The binder covers a largely hydrophobic surface on a ketosteroid isomerase family protein from Cyanophyceae, formed by several loops, a strand and the C-terminal helix, with acidic side chains at one edge. It is a 65-residue minibinder that lays two helices across this site.

Target sequence: MNSSTDLSTASENAIAGVLSPTILRYFETLNAEAFQLTARLFAETGKLYPPFEGAIVGQEAIAAYLEKEARGMKVLPREGVLQTAEAGTTEIKVMGKVQTALFSINVSWHFKLDAQAKILTAQVKLLAALEELLSLQK

Starting binder sequence: MTKEELIQLKENLAEARDKFTDKFLEAIENNKDSKEISIFRSSFRLMSKAFESQMEEIEELLKEQ

The predicted pose of the binder on its target:
């Protein structure tokens, strides 16, 4: 087994301030468009909140949503901050970008993990500052 | 921010939204009958919602004037 491949993968997927393997794998599988694997990272009743939408609940619905809406997108997480770490739950906020076929924009992800490191909620917000939206027409 | 600055910002944002819409329509036209059409639609819908959210925020600020 080629250990350089492991180092390269870990280096390319490293996110400053994020130690959770679940969150690292969320972005890895999303970028690989392995949406069933992405969905399995959620607790059975886990929730995904896409930008400007209500909750998508459960692994099957999340996989179907990502298959329909997330193809062709690349997520570029840059840094994360542990918000809370209490018995039974962990909250982490990640900042970065999303690149789509038509645009690139800043994004935040807010993750809440259970004690088994499964995703209870993942909330995705576009950080669409006025200057950034105005620049998209260029 | 003054009322006039908010009105101008709203107009500039509407122009940017219109130009982004033109970019999307061009992409659709250039990719007719492609499986990739849904990718362009998903991207457009997402950014259209971002423009709408910002427009609503400006409208709320204008009501406070």
């Amino acid at each position: 087994m080629n250990s350089s491949t492991d180092l390269s993968t870990a280096s390319e997927n490293a996110i400053a301030g994020v130690l959770s393997p679940t969150i690292l794998r969320y972005f890895e599988t999303l970028n690989a468009e392995a949406f069933q694997l992405t969905a399995r990272l959620f607790a059975e009743t886990g929730k995904l909140y896409p930008p400007f939408e209500g909750a998508i609940v459960g692994q099957e619905a999340i996989a179907a949503y990502l298959e329909k809406e997330a193809r062709g997108m690349k997520v570029l997480p840059r840094e994360g901050v542990l918000q809370t770490a209490e018995a039974g739950t962990t909250e982490i906020k990640v900042m970065g970008k999303v690149q789509t076929a038509l645009f690139s924009i800043n994004v935040s992800w807010h993750f809440k993990l259970d004690a088994q490191a499964k995703i209870l909620t993942a909330q995705v917000k576009l950080l669409a500052a006025l200057e950034e939206l105005l620049s998209l027409q260029k | 921010m003054t009322k006039e600055e908010l009105i101008q910002l709203k107009e500039n944002l509407a122009e940017a939204r219109d130009k982004f819409t033109d970019k999307f329509l061009e992409a659709i036209e250039n990719n007719k009958d492609s499986k990739e059409i849904s990718i362009f639609r998903s991207s457009f819908r997402l950014m259209s919602k971002a423009f709408e959210s910002q427009m609503e925020e400006i409208e709320e600020l204008l009501k406070e004037q």

All structures and outcomes described here are predictions from models, and none has been checked by experiment. Each variant is compared with the parent sequence, meaning the best design up to that point.

## Variant 1: L13P and R45N

Binder Leu13, in helix 1, rests against target Leu130, Leu133 and Leu134, while Arg45, in helix 2, forms salt bridges with target Glu53 and Glu69. The variant comes out behind in the prediction and cannot be placed reliably. Proline probably disturbs the helix, and asparagine lacks the charge to pair with glutamate; either could be responsible.

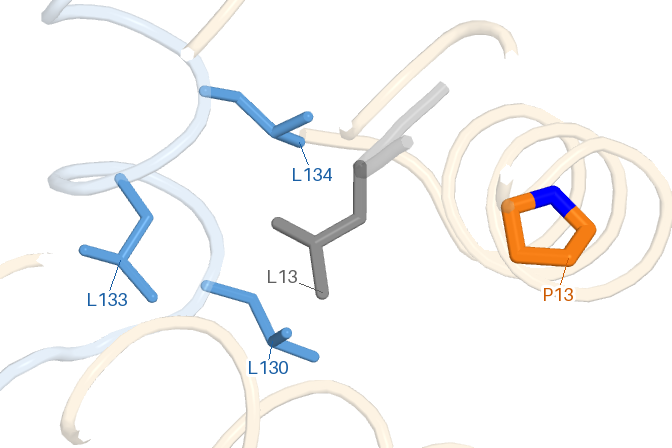
L13P overlaid on the parent's pose, with the old side chain gray, the new one orange, and target Leu130, Leu133 and Leu134 blue. These views use one predicted model apiece and draw its polar contacts as dashes; the text follows the consensus of the predictions, so the two can differ.

## Variant 2: I39Y and K49I

In binder helix 2, Ile39 touches target Arg71 and Gly72, and Lys49 lies against target Phe52 while pairing with Glu53. The changes are strongly disfavored by the calculation, which finds no dependable binding geometry. Crowding by tyrosine, loss of the salt bridge, or both may explain this.

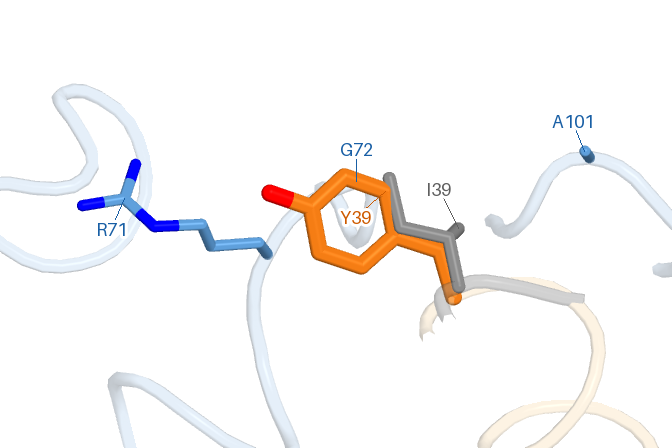
I39Y beside target Arg71, Gly72 and Ala101.

## Variant 3: S42Y

Binder Ser42, in helix 2, hydrogen-bonds to target Glu69. Tyrosine here is computed to be unfavorable, and the binder's placement becomes uncertain. Although a hydroxyl remains, the ring probably carries it too far out to reproduce serine's bond.

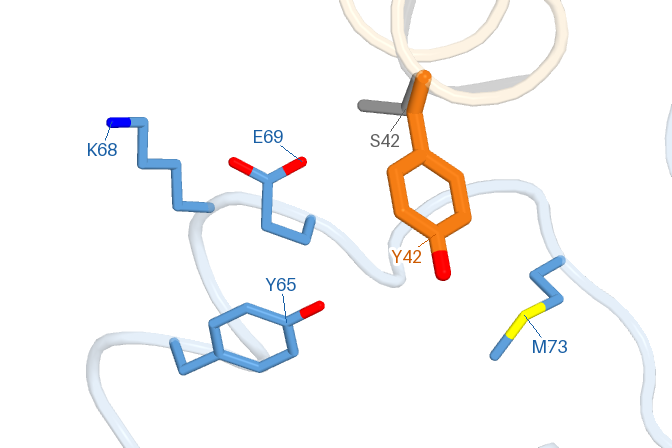
S42Y with target Tyr65, Lys68, Glu69 and Met73.

## Variant 4: L13T and S43V

Binder Leu13 meets the leucines of the target's C-terminal helix, and Ser43, in helix 2, hydrogen-bonds to target Thr100 beside Leu102 and Phe103. This pair comes out far behind, without a trustworthy pose. Threonine offers less hydrophobic surface and valine has no hydroxyl, so both changes may contribute.

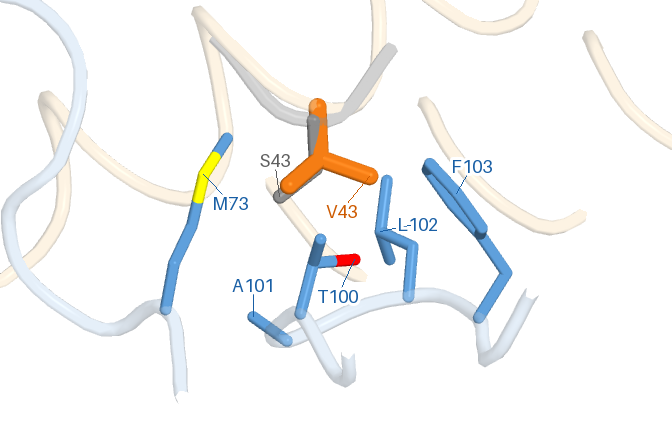
S43V overlaid on the parent's pose, near target Thr100, Leu102 and Phe103.

## Variant 5: L9M and E15S

In binder helix 1, Leu9 contacts target Leu130, and Glu15 only grazes target Gln137. The result is computed to be about neutral, so the starting sequence remains the parent. Both new residues keep those contacts, suggesting some tolerance here, while binder Ser43 exchanges its hydrogen bond to target Thr100 for simple packing.

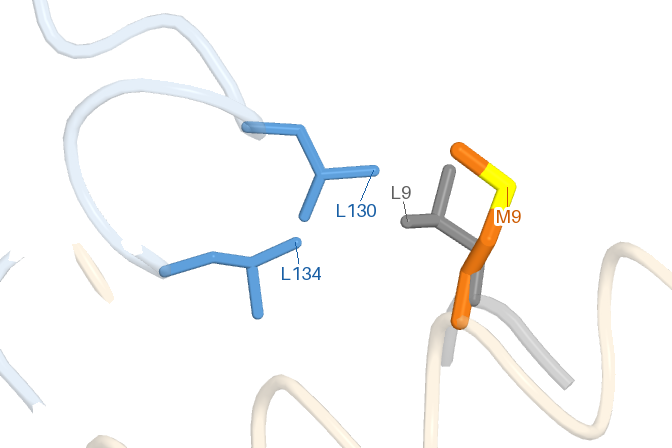
L9M next to target Leu130 and Leu134.

## Variant 6: A16L

Binder Ala16, in helix 1, touches target Leu134. Leucine is favored by the calculation and joins the parent sequence. It reaches target Gln137 as well as Leu134, plausibly filling space that alanine leaves open. Other contacts shift too: binder Ser43 gains a hydrogen bond to the backbone of target Leu102, while binder Lys19 leaves target Gln137.

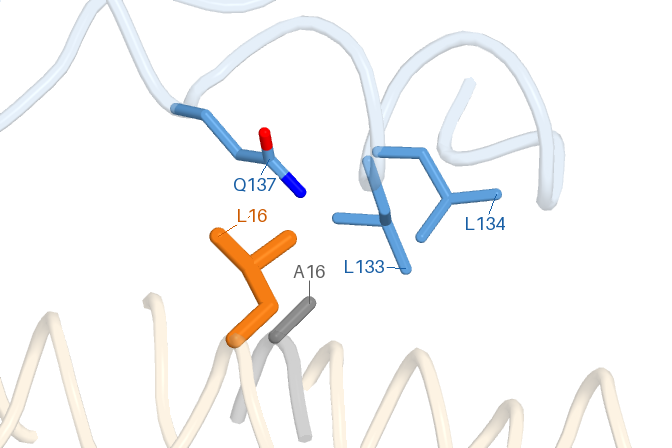
A16L facing target Leu133, Leu134 and Gln137.

## Variant 7: L46I

Binder Leu46, in helix 2, nestles among target Pro51, Phe52, Phe103 and Leu126. Its isomer comes out far behind in the prediction, with no well-defined complex. Since size and hydrophobicity hardly differ, shape is the likely cause: isoleucine branches closer to the backbone and may fit this pocket poorly.

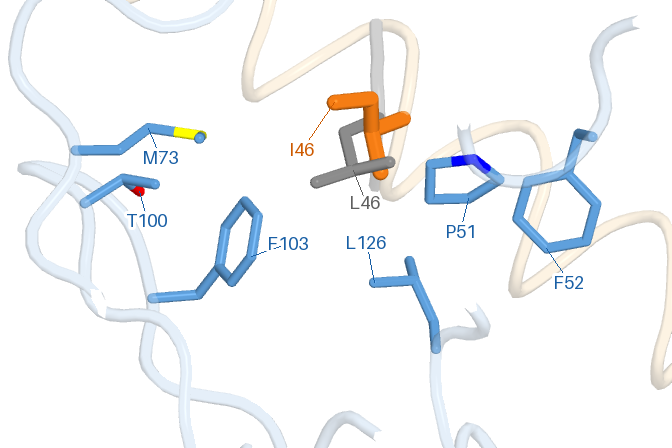
L46I among target Pro51, Phe52, Phe103 and Leu126.

## Variant 8: S42R and R45K

Binder Ser42 and Arg45 both engage target Glu69, through a hydrogen bond and a salt bridge respectively. The calculation strongly disfavors the pair and leaves the docking unresolved. Extra positive charge near the glutamate is apparently not enough; arginine may be too bulky at 42, or lysine may miss arginine's bonding geometry at 45.

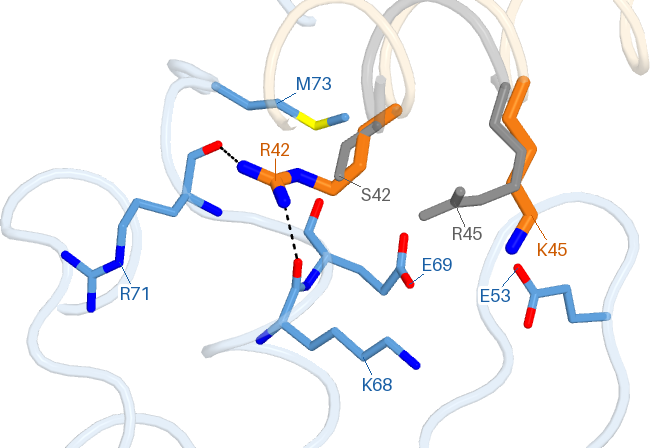
S42R and R45K near target Glu53, Lys68, Glu69 and Arg71.

## Variant 9: L46N and M47Q

Binder Leu46 fills the pocket by target Phe52 and Phe103, and its neighbor Met47 contacts target Phe103 and Leu136. The combination is computed to be highly unfavorable, and no reliable arrangement emerges. A polar amide in the hydrophobic Leu46 pocket is a likely cause, though the two changes are not separated.

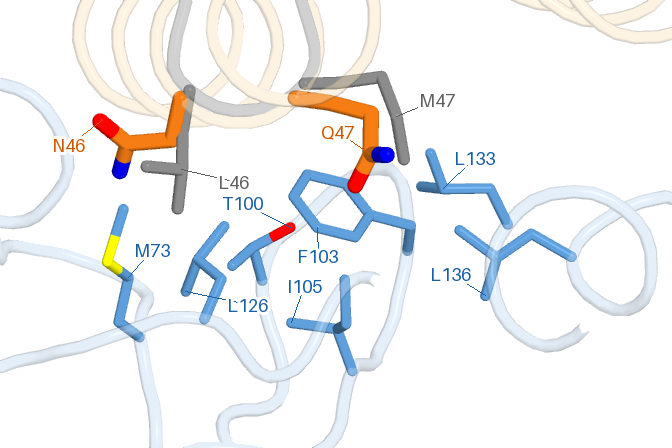
L46N and M47Q overlaid on the parent's pose, with target Phe103, Leu126 and Leu136.

## Variant 10: M47G and Q54K

Binder Met47 lies against target Phe103 and Leu136. Farther along helix 2, Gln54 hydrogen-bonds to the backbone of target Ala128 and touches Leu130 and Leu133. The variant comes out far ahead, and both changes are carried forward. Yet Gly47 only brushes target Phe103, and Lys54 scarcely reaches target Leu130 in this model. The contacts do not explain the gain, and neither change can be credited alone.

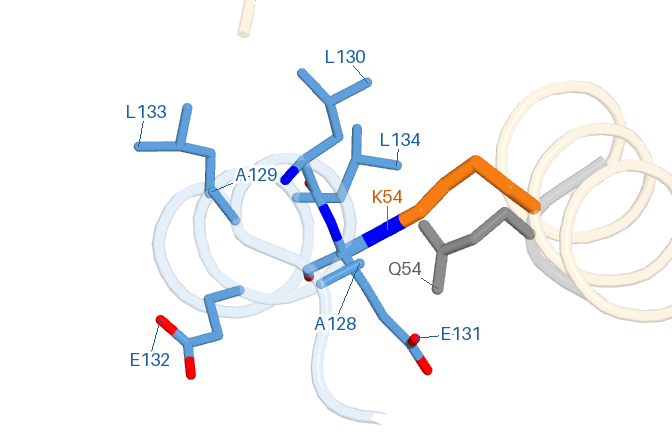
Q54K beside target Ala128, Leu130 and Leu133.

## Variant 11: L61M

Binder Leu61, near the end of helix 2, makes no persistent contact with the target. The prediction is essentially unchanged, and the parent sequence stands. Methionine also stays clear of the target, which probably explains the small effect, although binder Arg45 regains its salt bridge to target Glu53.

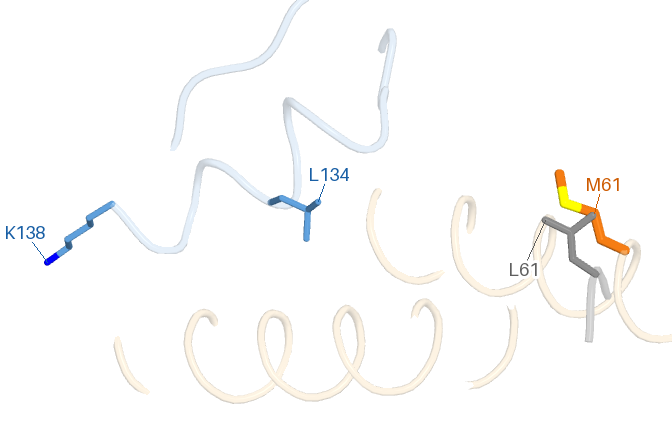
L61M with target Leu134 and Lys138.

## Variant 12: L16V and F40Y

In the current parent, binder Leu16 no longer holds a steady target contact, while Phe40, in helix 2, rests on target Ala101 and Leu102. The pair is computed to be favorable, and both changes are kept. Val16 contacts target Leu134 and Gln137, Tyr40 retains phenylalanine's partners, and binder Leu13 regains target Leu134. Better seating of helix 1 may be the reason, but tyrosine could also contribute.

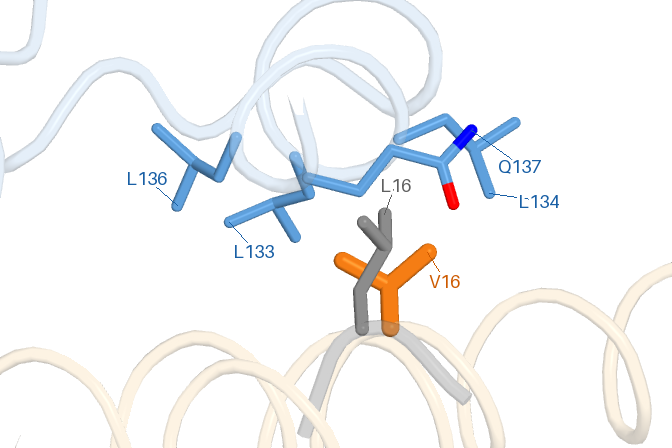
L16V facing target Leu133, Leu134, Leu136 and Gln137.

## Variant 13: K49R and A50I

Binder Lys49 and Ala50 both touch target Phe52, and the lysine also pairs with target Glu53. The variant comes out about level with the parent and is not adopted. Ile50 adds contacts to target Phe103, Leu126 and Leu133, but binder Leu46 loses target Leu126. Arg49 trades the salt bridge for a hydrogen bond to the backbone of target Phe52. Gains and losses may cancel.

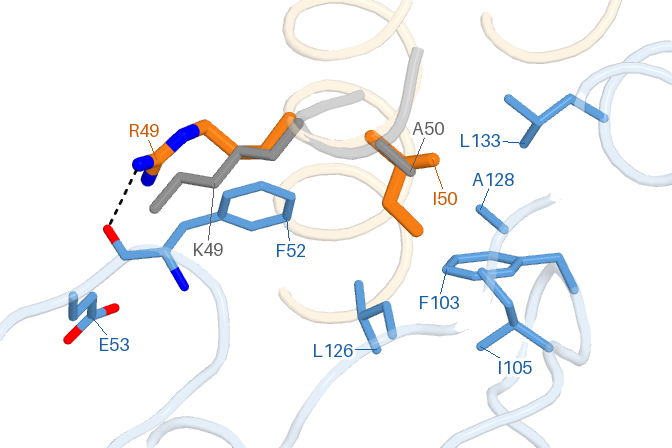
K49R and A50I with target Phe52, Glu53, Phe103, Leu126 and Leu133.

## Variant 14: F20M and S43Y

Binder Phe20, in helix 1, covers target Leu102 and Phe103, while Ser43 hydrogen-bonds to target Thr100 and the Leu102 backbone. These changes are heavily disfavored, and the model cannot position the binder with confidence. As in variant 4, serine's close fit to this loop is probably lost, although removing the Phe20 ring may matter too.

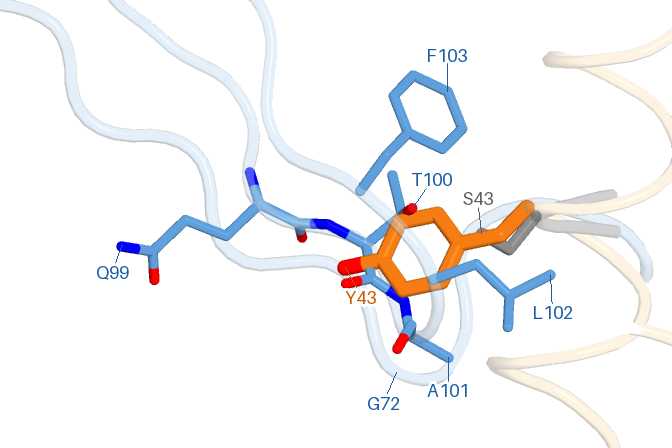
S43Y overlaid on the parent's pose, beside target Thr100, Ala101, Leu102 and Phe103.

## Variant 15: V16L and K23V

In binder helix 1, Val16 touches target Leu134 and Gln137, and Lys23 lies along target Leu102 and hydrogen-bonds to its backbone. The prediction puts this variant far behind, with its binding mode uncertain. Earlier parents accommodate leucine at 16, so the likelier cause is Val23, whose side chain cannot make that bond.

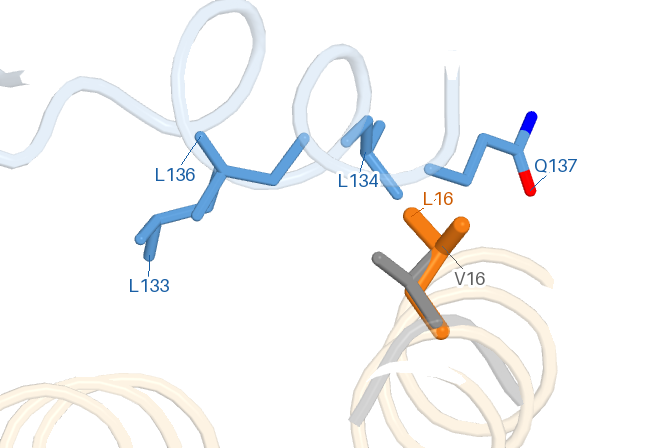
V16L overlaid on the parent's pose, near target Leu134 and Gln137.

## Variant 16: V16N and A50Q

Binder Val16 sits against target Leu134 and Gln137, and binder Ala50 against target Phe52. The pair is computed to be unfavorable and is not kept. Asn16 hydrogen-bonds to the backbone of target Leu133 and Leu134, and Gln50 reaches target Phe52, Ile105, Leu126, Ala128 and Leu133. The cost of burying polar amides among hydrophobic residues may outweigh these added contacts.

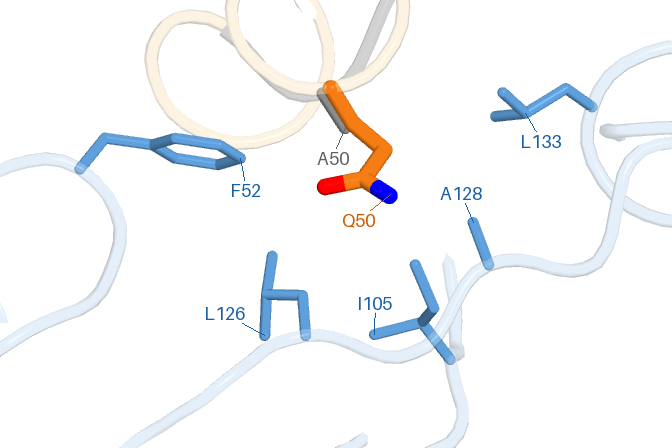
A50Q among target Phe52, Ile105, Leu126, Ala128 and Leu133.

## The resulting design and the target's preferences

The best design is variant 12, which comes out far ahead of the start and has a confidently predicted interface. Its net changes are A16V, F40Y, M47G and Q54K.

Final binder sequence: MTKEELIQLKENLAEVRDKFTDKFLEAIENNKDSKEISIYRSSFRLGSKAFESKMEEIEELLKEQ

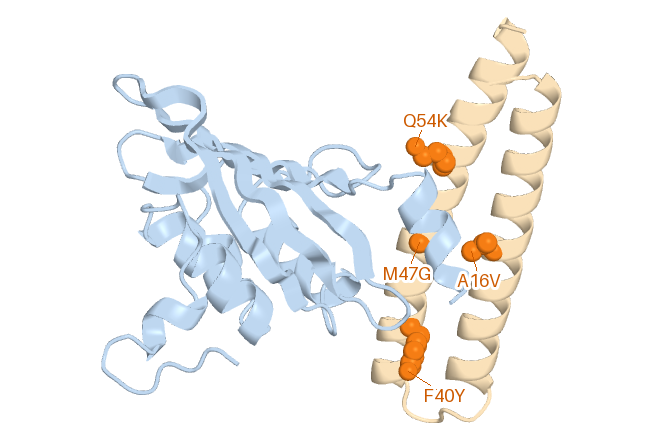
The whole final complex, with the target pale blue, the binder pale orange and side chains that differ from the start as orange spheres.

The predictions favor a hydrophobic center with a specific shape: binder Leu46 in the pocket by target Phe52 and Phe103, and aromatic residues at binder positions 20, 24, 40 and 44 around target Leu102. Nonpolar side chains at binder positions 9, 13 and 16 suit the target's C-terminal helix. Binder Gly47 and Lys54 are favored as a pair, and in the final model the lysine hydrogen-bonds to the backbone of target Ala128.

Around this center, the favored designs keep small serines at 42 and 43 for target Glu69 and Thr100, Lys23 for the target Leu102 backbone, and Arg45 and Lys49 for target Glu69 and Glu53. Much of this evidence comes from paired changes. The calculations argue most directly against isoleucine at 46 and tyrosine at 42, and more tentatively against larger residues at 43, proline in helix 1, and polar side chains at 13, 16, 46 or 50, even where they add contacts.